The target is thioredoxin-related transmembrane protein 1 from Amniota, and the sequence shown may be one domain of it.

Target sequence: MAPSRSLAVPLAVLVLTLWGQQSNVHMITDKNWRELLEGDWMIGFYAQWCPACQKLQPKWESFAEWGEDLEVNFAKVDVTEQPGLSGHFIITALPTIYHCKDGNFRHYQGPSTKKDFINFVSDRVEEY

Starting binder, a 90-residue minibinder: PSSPNYFVDYDKLTPEQQQAYIKLLREPLQQHNDLSQQLYENEDDDDDDDDLEEIRKKMRKWEKDSEEKLEKFFKENGIKVFPFRDFFQQ

Predicted structure:
């Protein structure tokens, strides 16, 4: 009884997990967040109960699909599940968006549009 | 002005400090979210909407109060706060 239930359940969970991981948004957690220290990242801190975050989420997924051409990784952090990251980055408001390039974190305070995110991570950020 | 890019080494806090710190972070998150909801619910583009500006004043006050509570907490517990560059350039 247990082996067949175990095989069926893990297989179904594995398939759903692999399908869900085809999203281009990286799940960043207290265990893997140091991956942000290399490369170019847009990082969205959110919570499930946050209405503004809920409006941002589909935009974030869409932006991440285009991020491959920009060589920018898109990440999200669930602050309710990641107290370490909430503490590390002193998260007191949601959504909070950071850009990180080679370990240099900057708070993003612009509009939540594709054009403005692209401009921010492109050459215009360096002009500030 | 943009906020300073500061970092806290959360993993070096004691479990008691971690619990207190997270409570301090989550309280303003809840209140900030409630005030943000009020702004969306009163999204009229009236020229003289003093109610919306009052809500924005409350948000700014809560943000400042939260910063003051956090600065006090860091000082009382001896918690170091690093600019990102100083922390990650080690």

Every structure and every verdict on binding below is a computed prediction of interface quality, and none has been tested by experiment.

The first mutant carries a single mutation in helix 3 of the binder, F84→M, and its predicted affinity is essentially unchanged from the starting design, which stays the reference. In the reference, the F84 ring lies against F89, Y98 and F105 of the target, an aromatic patch. M84 reaches the same three residues. The likely reason for the tie is that methionine is also large and nonpolar, so it can cover this greasy surface without a ring.

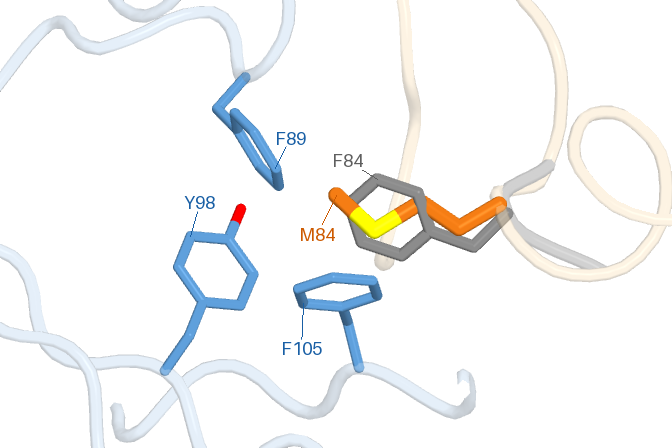
Close-up of F84→M, with the old side chain in gray, the new one in orange and target residues F89, Y98 and F105 in blue. These views use one predicted model apiece and draw its polar contacts as dashes; the text counts only contacts that most of the models share.

The next mutant combines three mutations: S3→Y in the N-terminal loop, Q30→R in helix 1 and Q89→H near the end of helix 3. Together they are predicted to improve binding, and the triple mutant becomes the reference. Only one of them brings a clear new contact: S3 touches nothing steadily, whereas Y3 rests against I90 of the target. Neither position 30 nor position 89 has a lasting target contact before or after the change. A tyrosine offers far more surface to an isoleucine than a serine does, which may contribute, but the three mutations arrive together and the gain can't be assigned to any one of them.

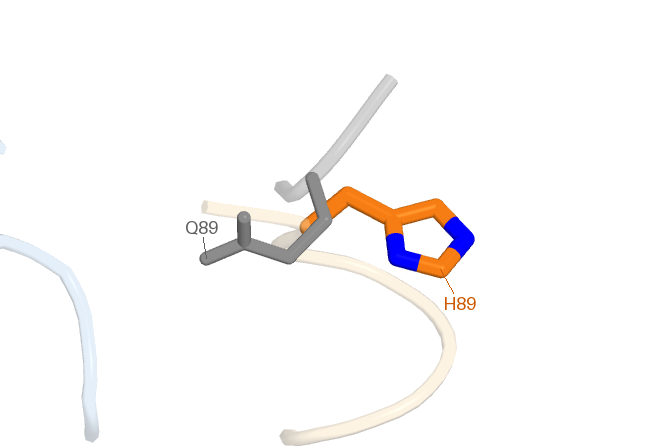
Close-up of Q89→H, where no target residue is close enough to be drawn.

P4→Q is a mutation in the same N-terminal loop, next to the new Y3. The modelled interaction is about as strong as before, so the reference stands. P4 sits against H107 of the target; Q4 keeps that contact and adds a hydrogen bond to Q109, while N33 in helix 1 now also touches C50. The extra polar contact doesn't register as a gain, perhaps because a flexible, polar glutamine gives up about as much in leaving water as it recovers.

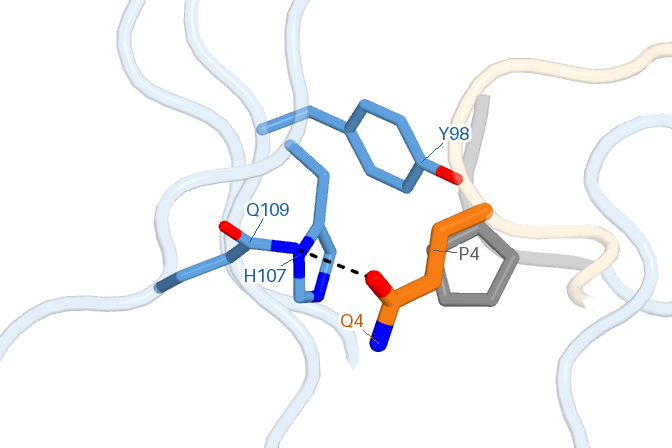
Close-up of P4→Q, with target residues Y98, H107 and Q109.

In the following mutant, Y10→F removes one hydroxyl group from a loop residue. Predicted affinity doesn't move appreciably, and the reference is kept. Y10 lies over P83, G84, G87 and H88 of the target, and its backbone hydrogen-bonds to H88. F10 does all of this too. The hydroxyl makes no recorded contact with the target, so its loss would be expected to matter little; the ring and the backbone appear to do the work here.

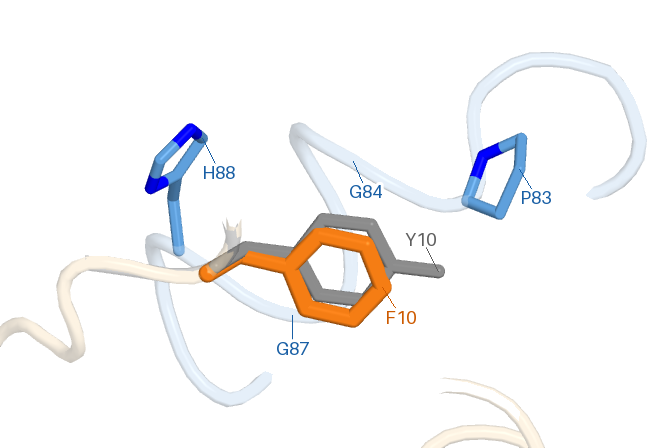
Close-up of Y10→F, with target residues P83, G84, G87 and H88.

The same kind of change at the far end of helix 1, Y40→F, also leaves the modelled interaction level with the reference, which is unchanged. Y40 rests against K55 of the target, and F40 does likewise. Since the contact survives without the hydroxyl, it seems to depend on the ring lying against the lysine side chain.

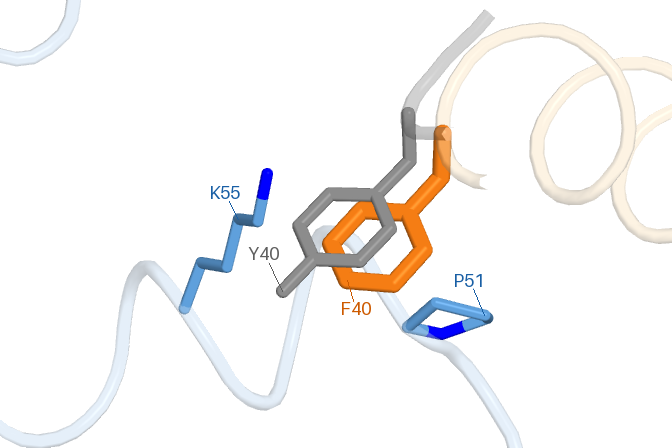
Close-up of Y40→F, with target residues P51 and K55.

Position 84 comes up again with a smaller side chain, F84→V. Its predicted affinity is close to that of the reference, which carries on. The contacts do change: V84 still touches F105 but no longer reaches F89 or Y98, and L29 in helix 1 loses I91. A short side chain covers less of the aromatic patch, so one might expect a cost. The contacts alone don't explain why none is predicted.

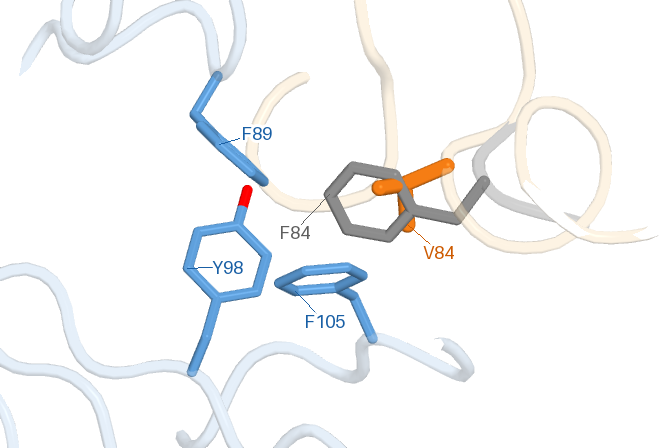
Close-up of F84→V, with target residues F89, Y98 and F105.

L29→Q puts a polar side chain in the middle of helix 1, where the reference has a leucine. The mutant is predicted to bind better and takes over as the reference. L29 lies against I91, T92, A93 and L94, a stretch of the target that exposes backbone as well as side chains. Q29 keeps T92 and L94, its side chain hydrogen-bonds to the backbone of I91, and its own backbone pairs with that of T92. A plausible reading is that an amide suits this stretch because it can satisfy polar backbone groups that leucine can only cover.

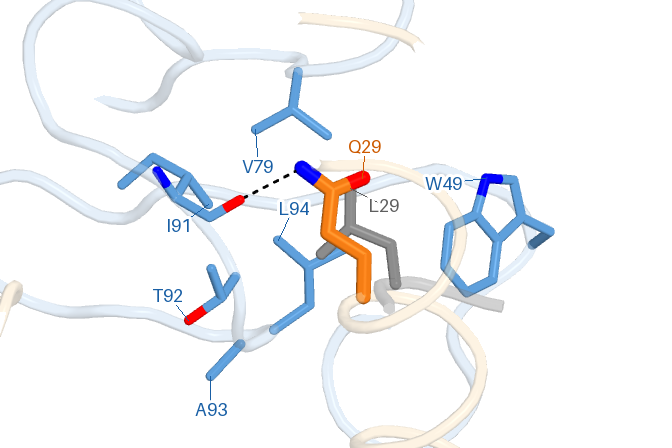
Close-up of L29→Q, with target residues W49, V79, I91, T92, A93 and L94.

Back in the N-terminal loop, Y6→H trades one aromatic ring for a smaller, more polar one. Predicted affinity holds steady, and the L29→Q mutant remains the reference. Y6 makes only marginal contact with H88, F89 and I90, and H6 is just as peripheral. Next door, the backbone of N5 picks up a hydrogen bond to Y98. A side chain with so little contact has little to lose, which probably accounts for the result.

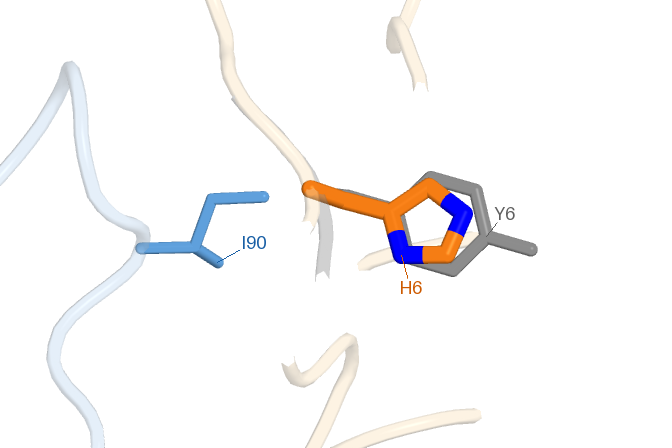
Close-up of Y6→H, with target residue I90.

F84→M now returns, this time in a binder that has Q29. The modelled interaction is again as strong as the reference's, and nothing is carried forward. M84 touches F89, Y98 and F105, just as F84 does. The change at position 29 hasn't altered how this patch receives methionine, in keeping with one bulky nonpolar group standing in for another.

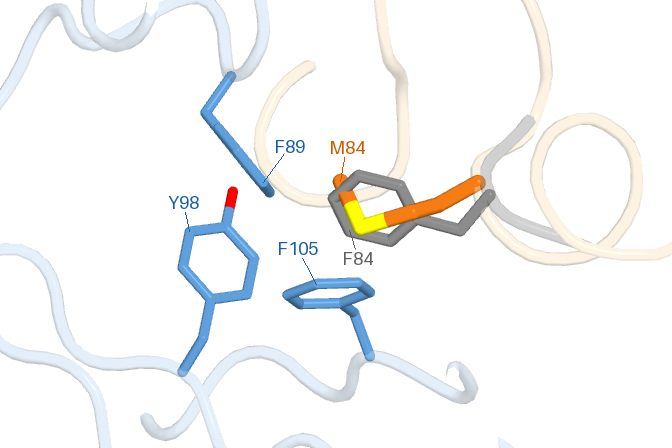
Close-up of F84→M in the Q29 background, with target residues F89, Y98 and F105.

P28→I replaces a proline within helix 1, right beside Q29. This mutation is predicted to improve binding, and the mutant becomes the new reference. Both P28 and I28 sit against T92, so the direct contact is much the same. The differences lie nearby: the R26 side chain hydrogen-bonds to the backbone of T80, and Q29 gains a hydrogen bond to S86 while losing its backbone pairing with T92. Proline has no backbone NH to give to a helix, so isoleucine may let this segment settle better against the target.

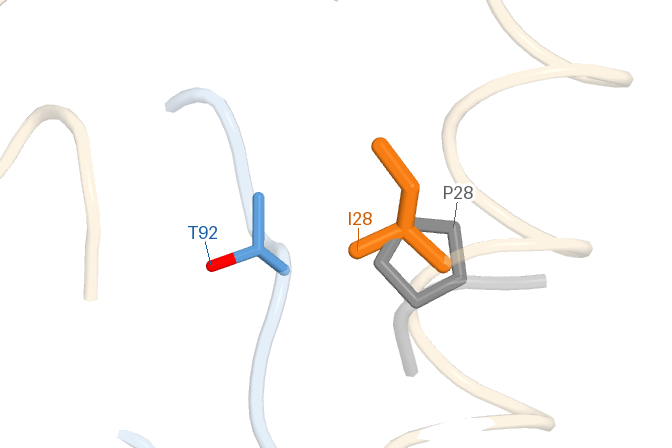
Close-up of P28→I, with target residue T92.

With I28 in place, F84→M is modelled once more. Predicted affinity is on a par with the reference, which doesn't change. The side chain still meets F89, Y98 and F105, as the phenylalanine does. Across three backgrounds, then, the aromatic patch accepts an unbranched, nonpolar side chain as readily as a ring, presumably because both are large and greasy.

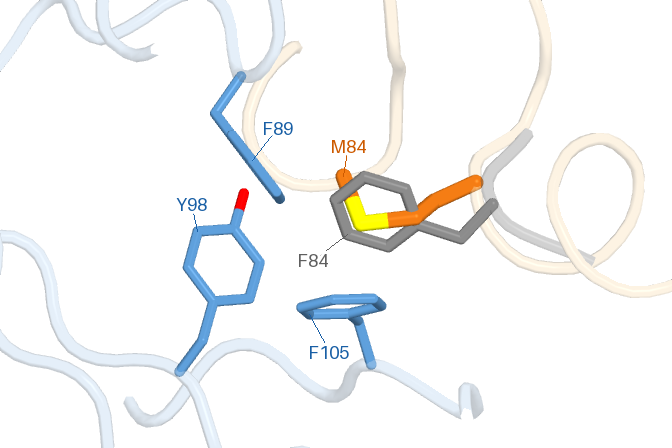
Close-up of F84→M in the I28 background, with target residues F89, Y98 and F105.

N33→S shortens a polar side chain in helix 1. The mutant is predicted to bind about as well as the reference, so the I28 design is kept. N33 touches W49 of the target, and so does S33. Around it, R30 also comes to rest against W49, Q29 touches L94, and the backbone of N5 hydrogen-bonds to Y98. These extra contacts may make up for the smaller side chain, though they bring no predicted advantage.

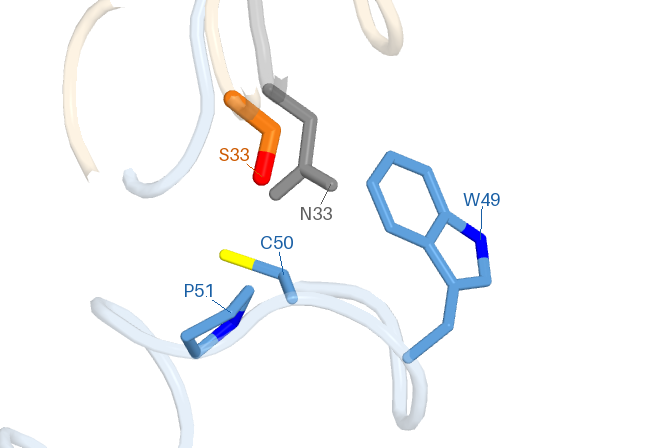
Close-up of N33→S, with target residues W49, C50 and P51.

P4→Q also gets a second look, now alongside Q29 and I28. There is no real shift in predicted affinity, and the reference stays put. As before, Q4 keeps H107 and adds a hydrogen bond to Q109; this time the N5 backbone also bonds to Y98. Two added polar contacts leave the prediction where it was, which again suggests that hydrogen bonds at this edge are roughly paid for by the water they displace.

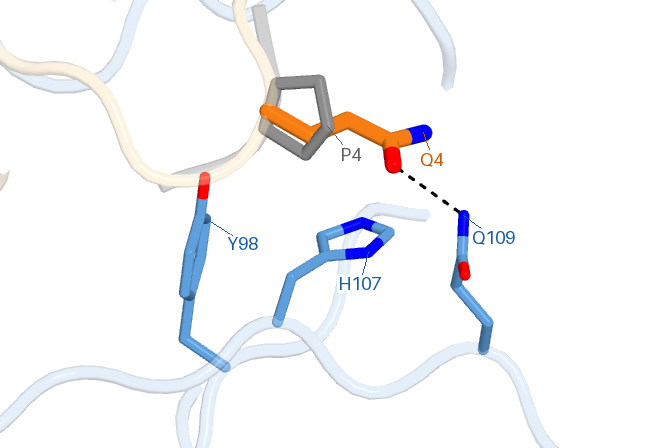
Close-up of P4→Q in the I28 background, with target residues Y98, H107 and Q109.

E27→T exchanges a charged residue in helix 1 for a small neutral one. The modelled interaction is neither clearly stronger nor clearly weaker, and the reference holds. Neither E27 nor T27 has a steady contact with the target, although R30 now lies against W49. With the side chain away from the interface, a small effect is what one would expect.

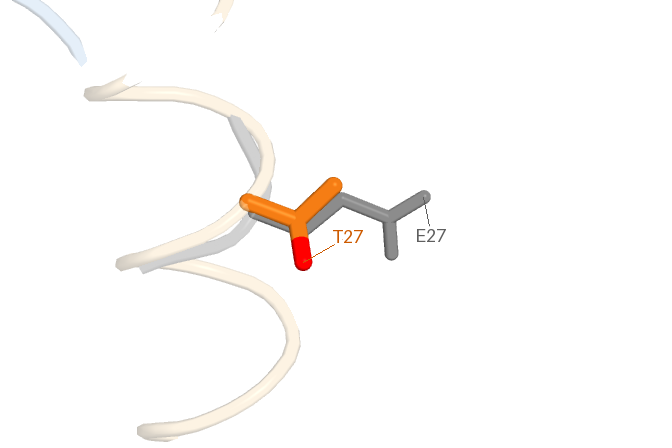
Close-up of E27→T, where no target residue is close enough to be drawn.

I28→T tests the newly introduced isoleucine against a more polar side chain of similar shape. Predicted affinity is about equal, and I28 is retained. T28 still touches T92. Nearby, Q29 recovers its backbone pairing with T92 and touches L94, and Y40 forms a hydrogen bond to K55. Isoleucine's greasiness thus doesn't seem essential here; both residues differ from proline in having a backbone NH, which fits the earlier inference.

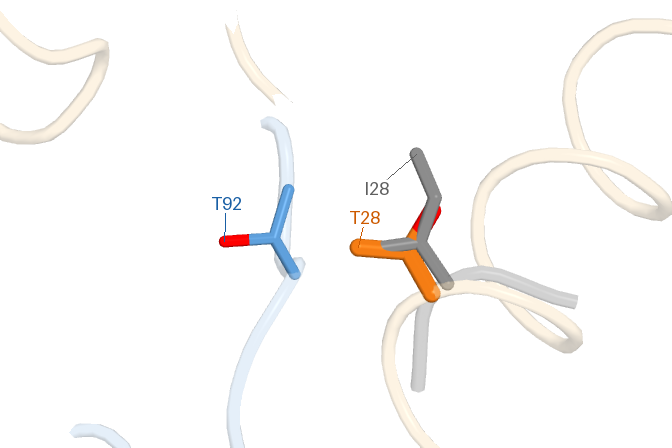
Close-up of I28→T, with target residue T92.

Y21→L, early in helix 1, removes both a ring and a hydroxyl. The mutant's predicted affinity matches the reference's, which is left as it is. The Y21 side chain hydrogen-bonds to the backbone of G87 and lies against that same glycine. L21 keeps the contact but can't make the hydrogen bond, while L70 of the binder moves into contact with I90. That added nonpolar contact may offset the lost bond.

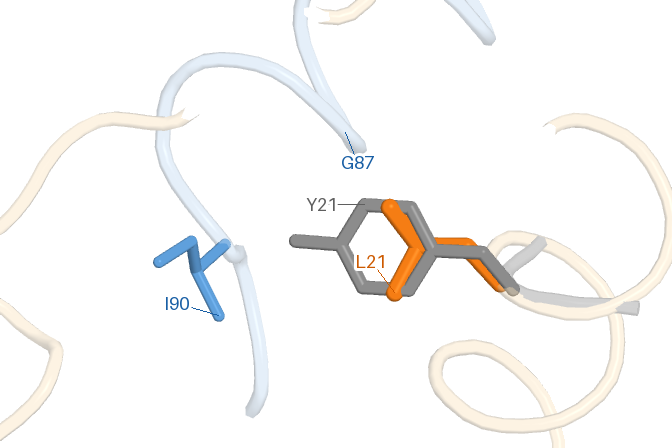
Close-up of Y21→L, with target residues G87 and I90.

Y10→F is repeated in the I28 background. Once more the modelled interaction is as strong as before, and the reference keeps its tyrosine. F10 lies over P83, G84, G87 and H88, with its backbone still bonded to H88. The hydroxyl remains without a recorded partner on the target, so the same explanation serves.

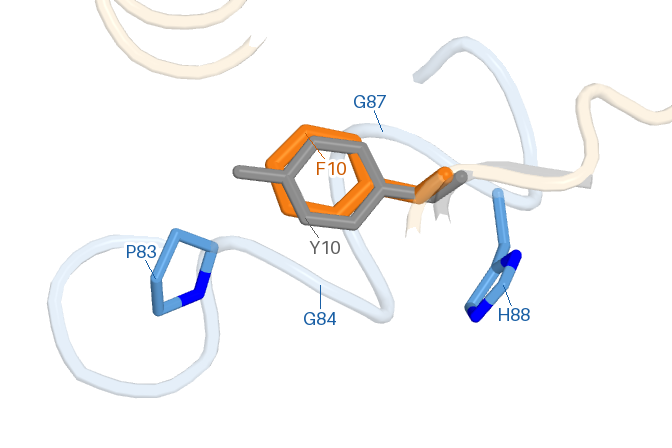
Close-up of Y10→F in the I28 background, with target residues P83, G84, G87 and H88.

Y40→E places a negative charge opposite K55. Predicted affinity is unaltered to any meaningful degree, and the reference is unchanged. The tyrosine's contact with K55 gives way to a salt bridge. Opposite charges attract, but the glutamate also gives up the ring's contact, and the two effects may roughly cancel.

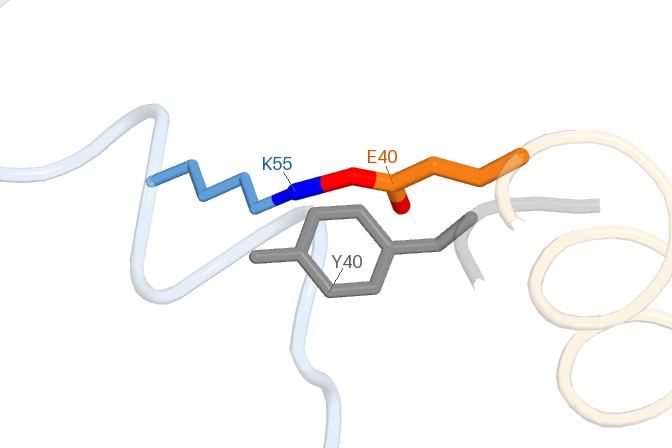
Close-up of Y40→E, with target residue K55.

The best design overall is therefore the P28→I mutant, which carries S3→Y, P28→I, L29→Q, Q30→R and Q89→H, and its predicted affinity is far higher than that of the starting design.

Best binder: PSYPNYFVDYDKLTPEQQQAYIKLLREIQRQHNDLSQQLYENEDDDDDDDDLEEIRKKMRKWEKDSEEKLEKFFKENGIKVFPFRDFFHQ

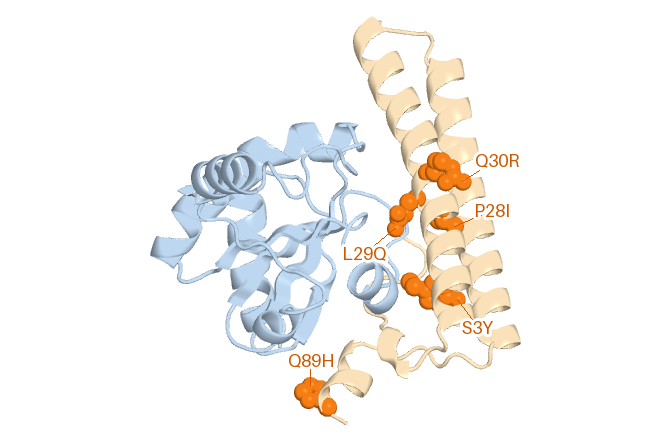
The whole complex, with the target in pale blue, the binder in pale orange and the side chains that differ from the start as orange spheres.

What the predictions favor for this target is a binder that covers its greasy surface and also answers its exposed backbone. The N-terminal loop supplies much of the first contact: F7 lies against W33, H88 and F89, V8 pairs backbone to backbone with H88, and Y10 covers P83, G84, G87 and H88. Position 10 wants an aromatic ring, with or without the hydroxyl; F7 and V8 are never varied, so their importance is inferred from contacts alone. In helix 3, F88 meets W33, L37 and F105 and is likewise untested, while position 84 takes phenylalanine, methionine or valine equally well, so a nonpolar side chain there seems to be enough.

The clearest lessons come from the middle of helix 1. At position 29, next to I91 and T92, glutamine is predicted to do better than leucine, which favors a side chain able to hydrogen-bond with the backbone. At position 28, against T92, isoleucine outranks proline and threonine equals isoleucine, so a residue that suits a helix matters more than greasiness. Y3 against I90, and H89, which hydrogen-bonds to N104 in the best model, are reasonable features to keep, but they arrived together with R30 and their separate worth is unknown.

The things to avoid are a proline at position 28, and a purely greasy side chain at position 29 where the target offers backbone to bond with. It is also unwise to count on each added polar contact: the hydrogen bond from Q4 to Q109 and the salt bridge from E40 to K55 bring no predicted gain. Finally, none of these mutations is predicted to impair binding, so the run shows where the interface is tolerant more clearly than what would break it.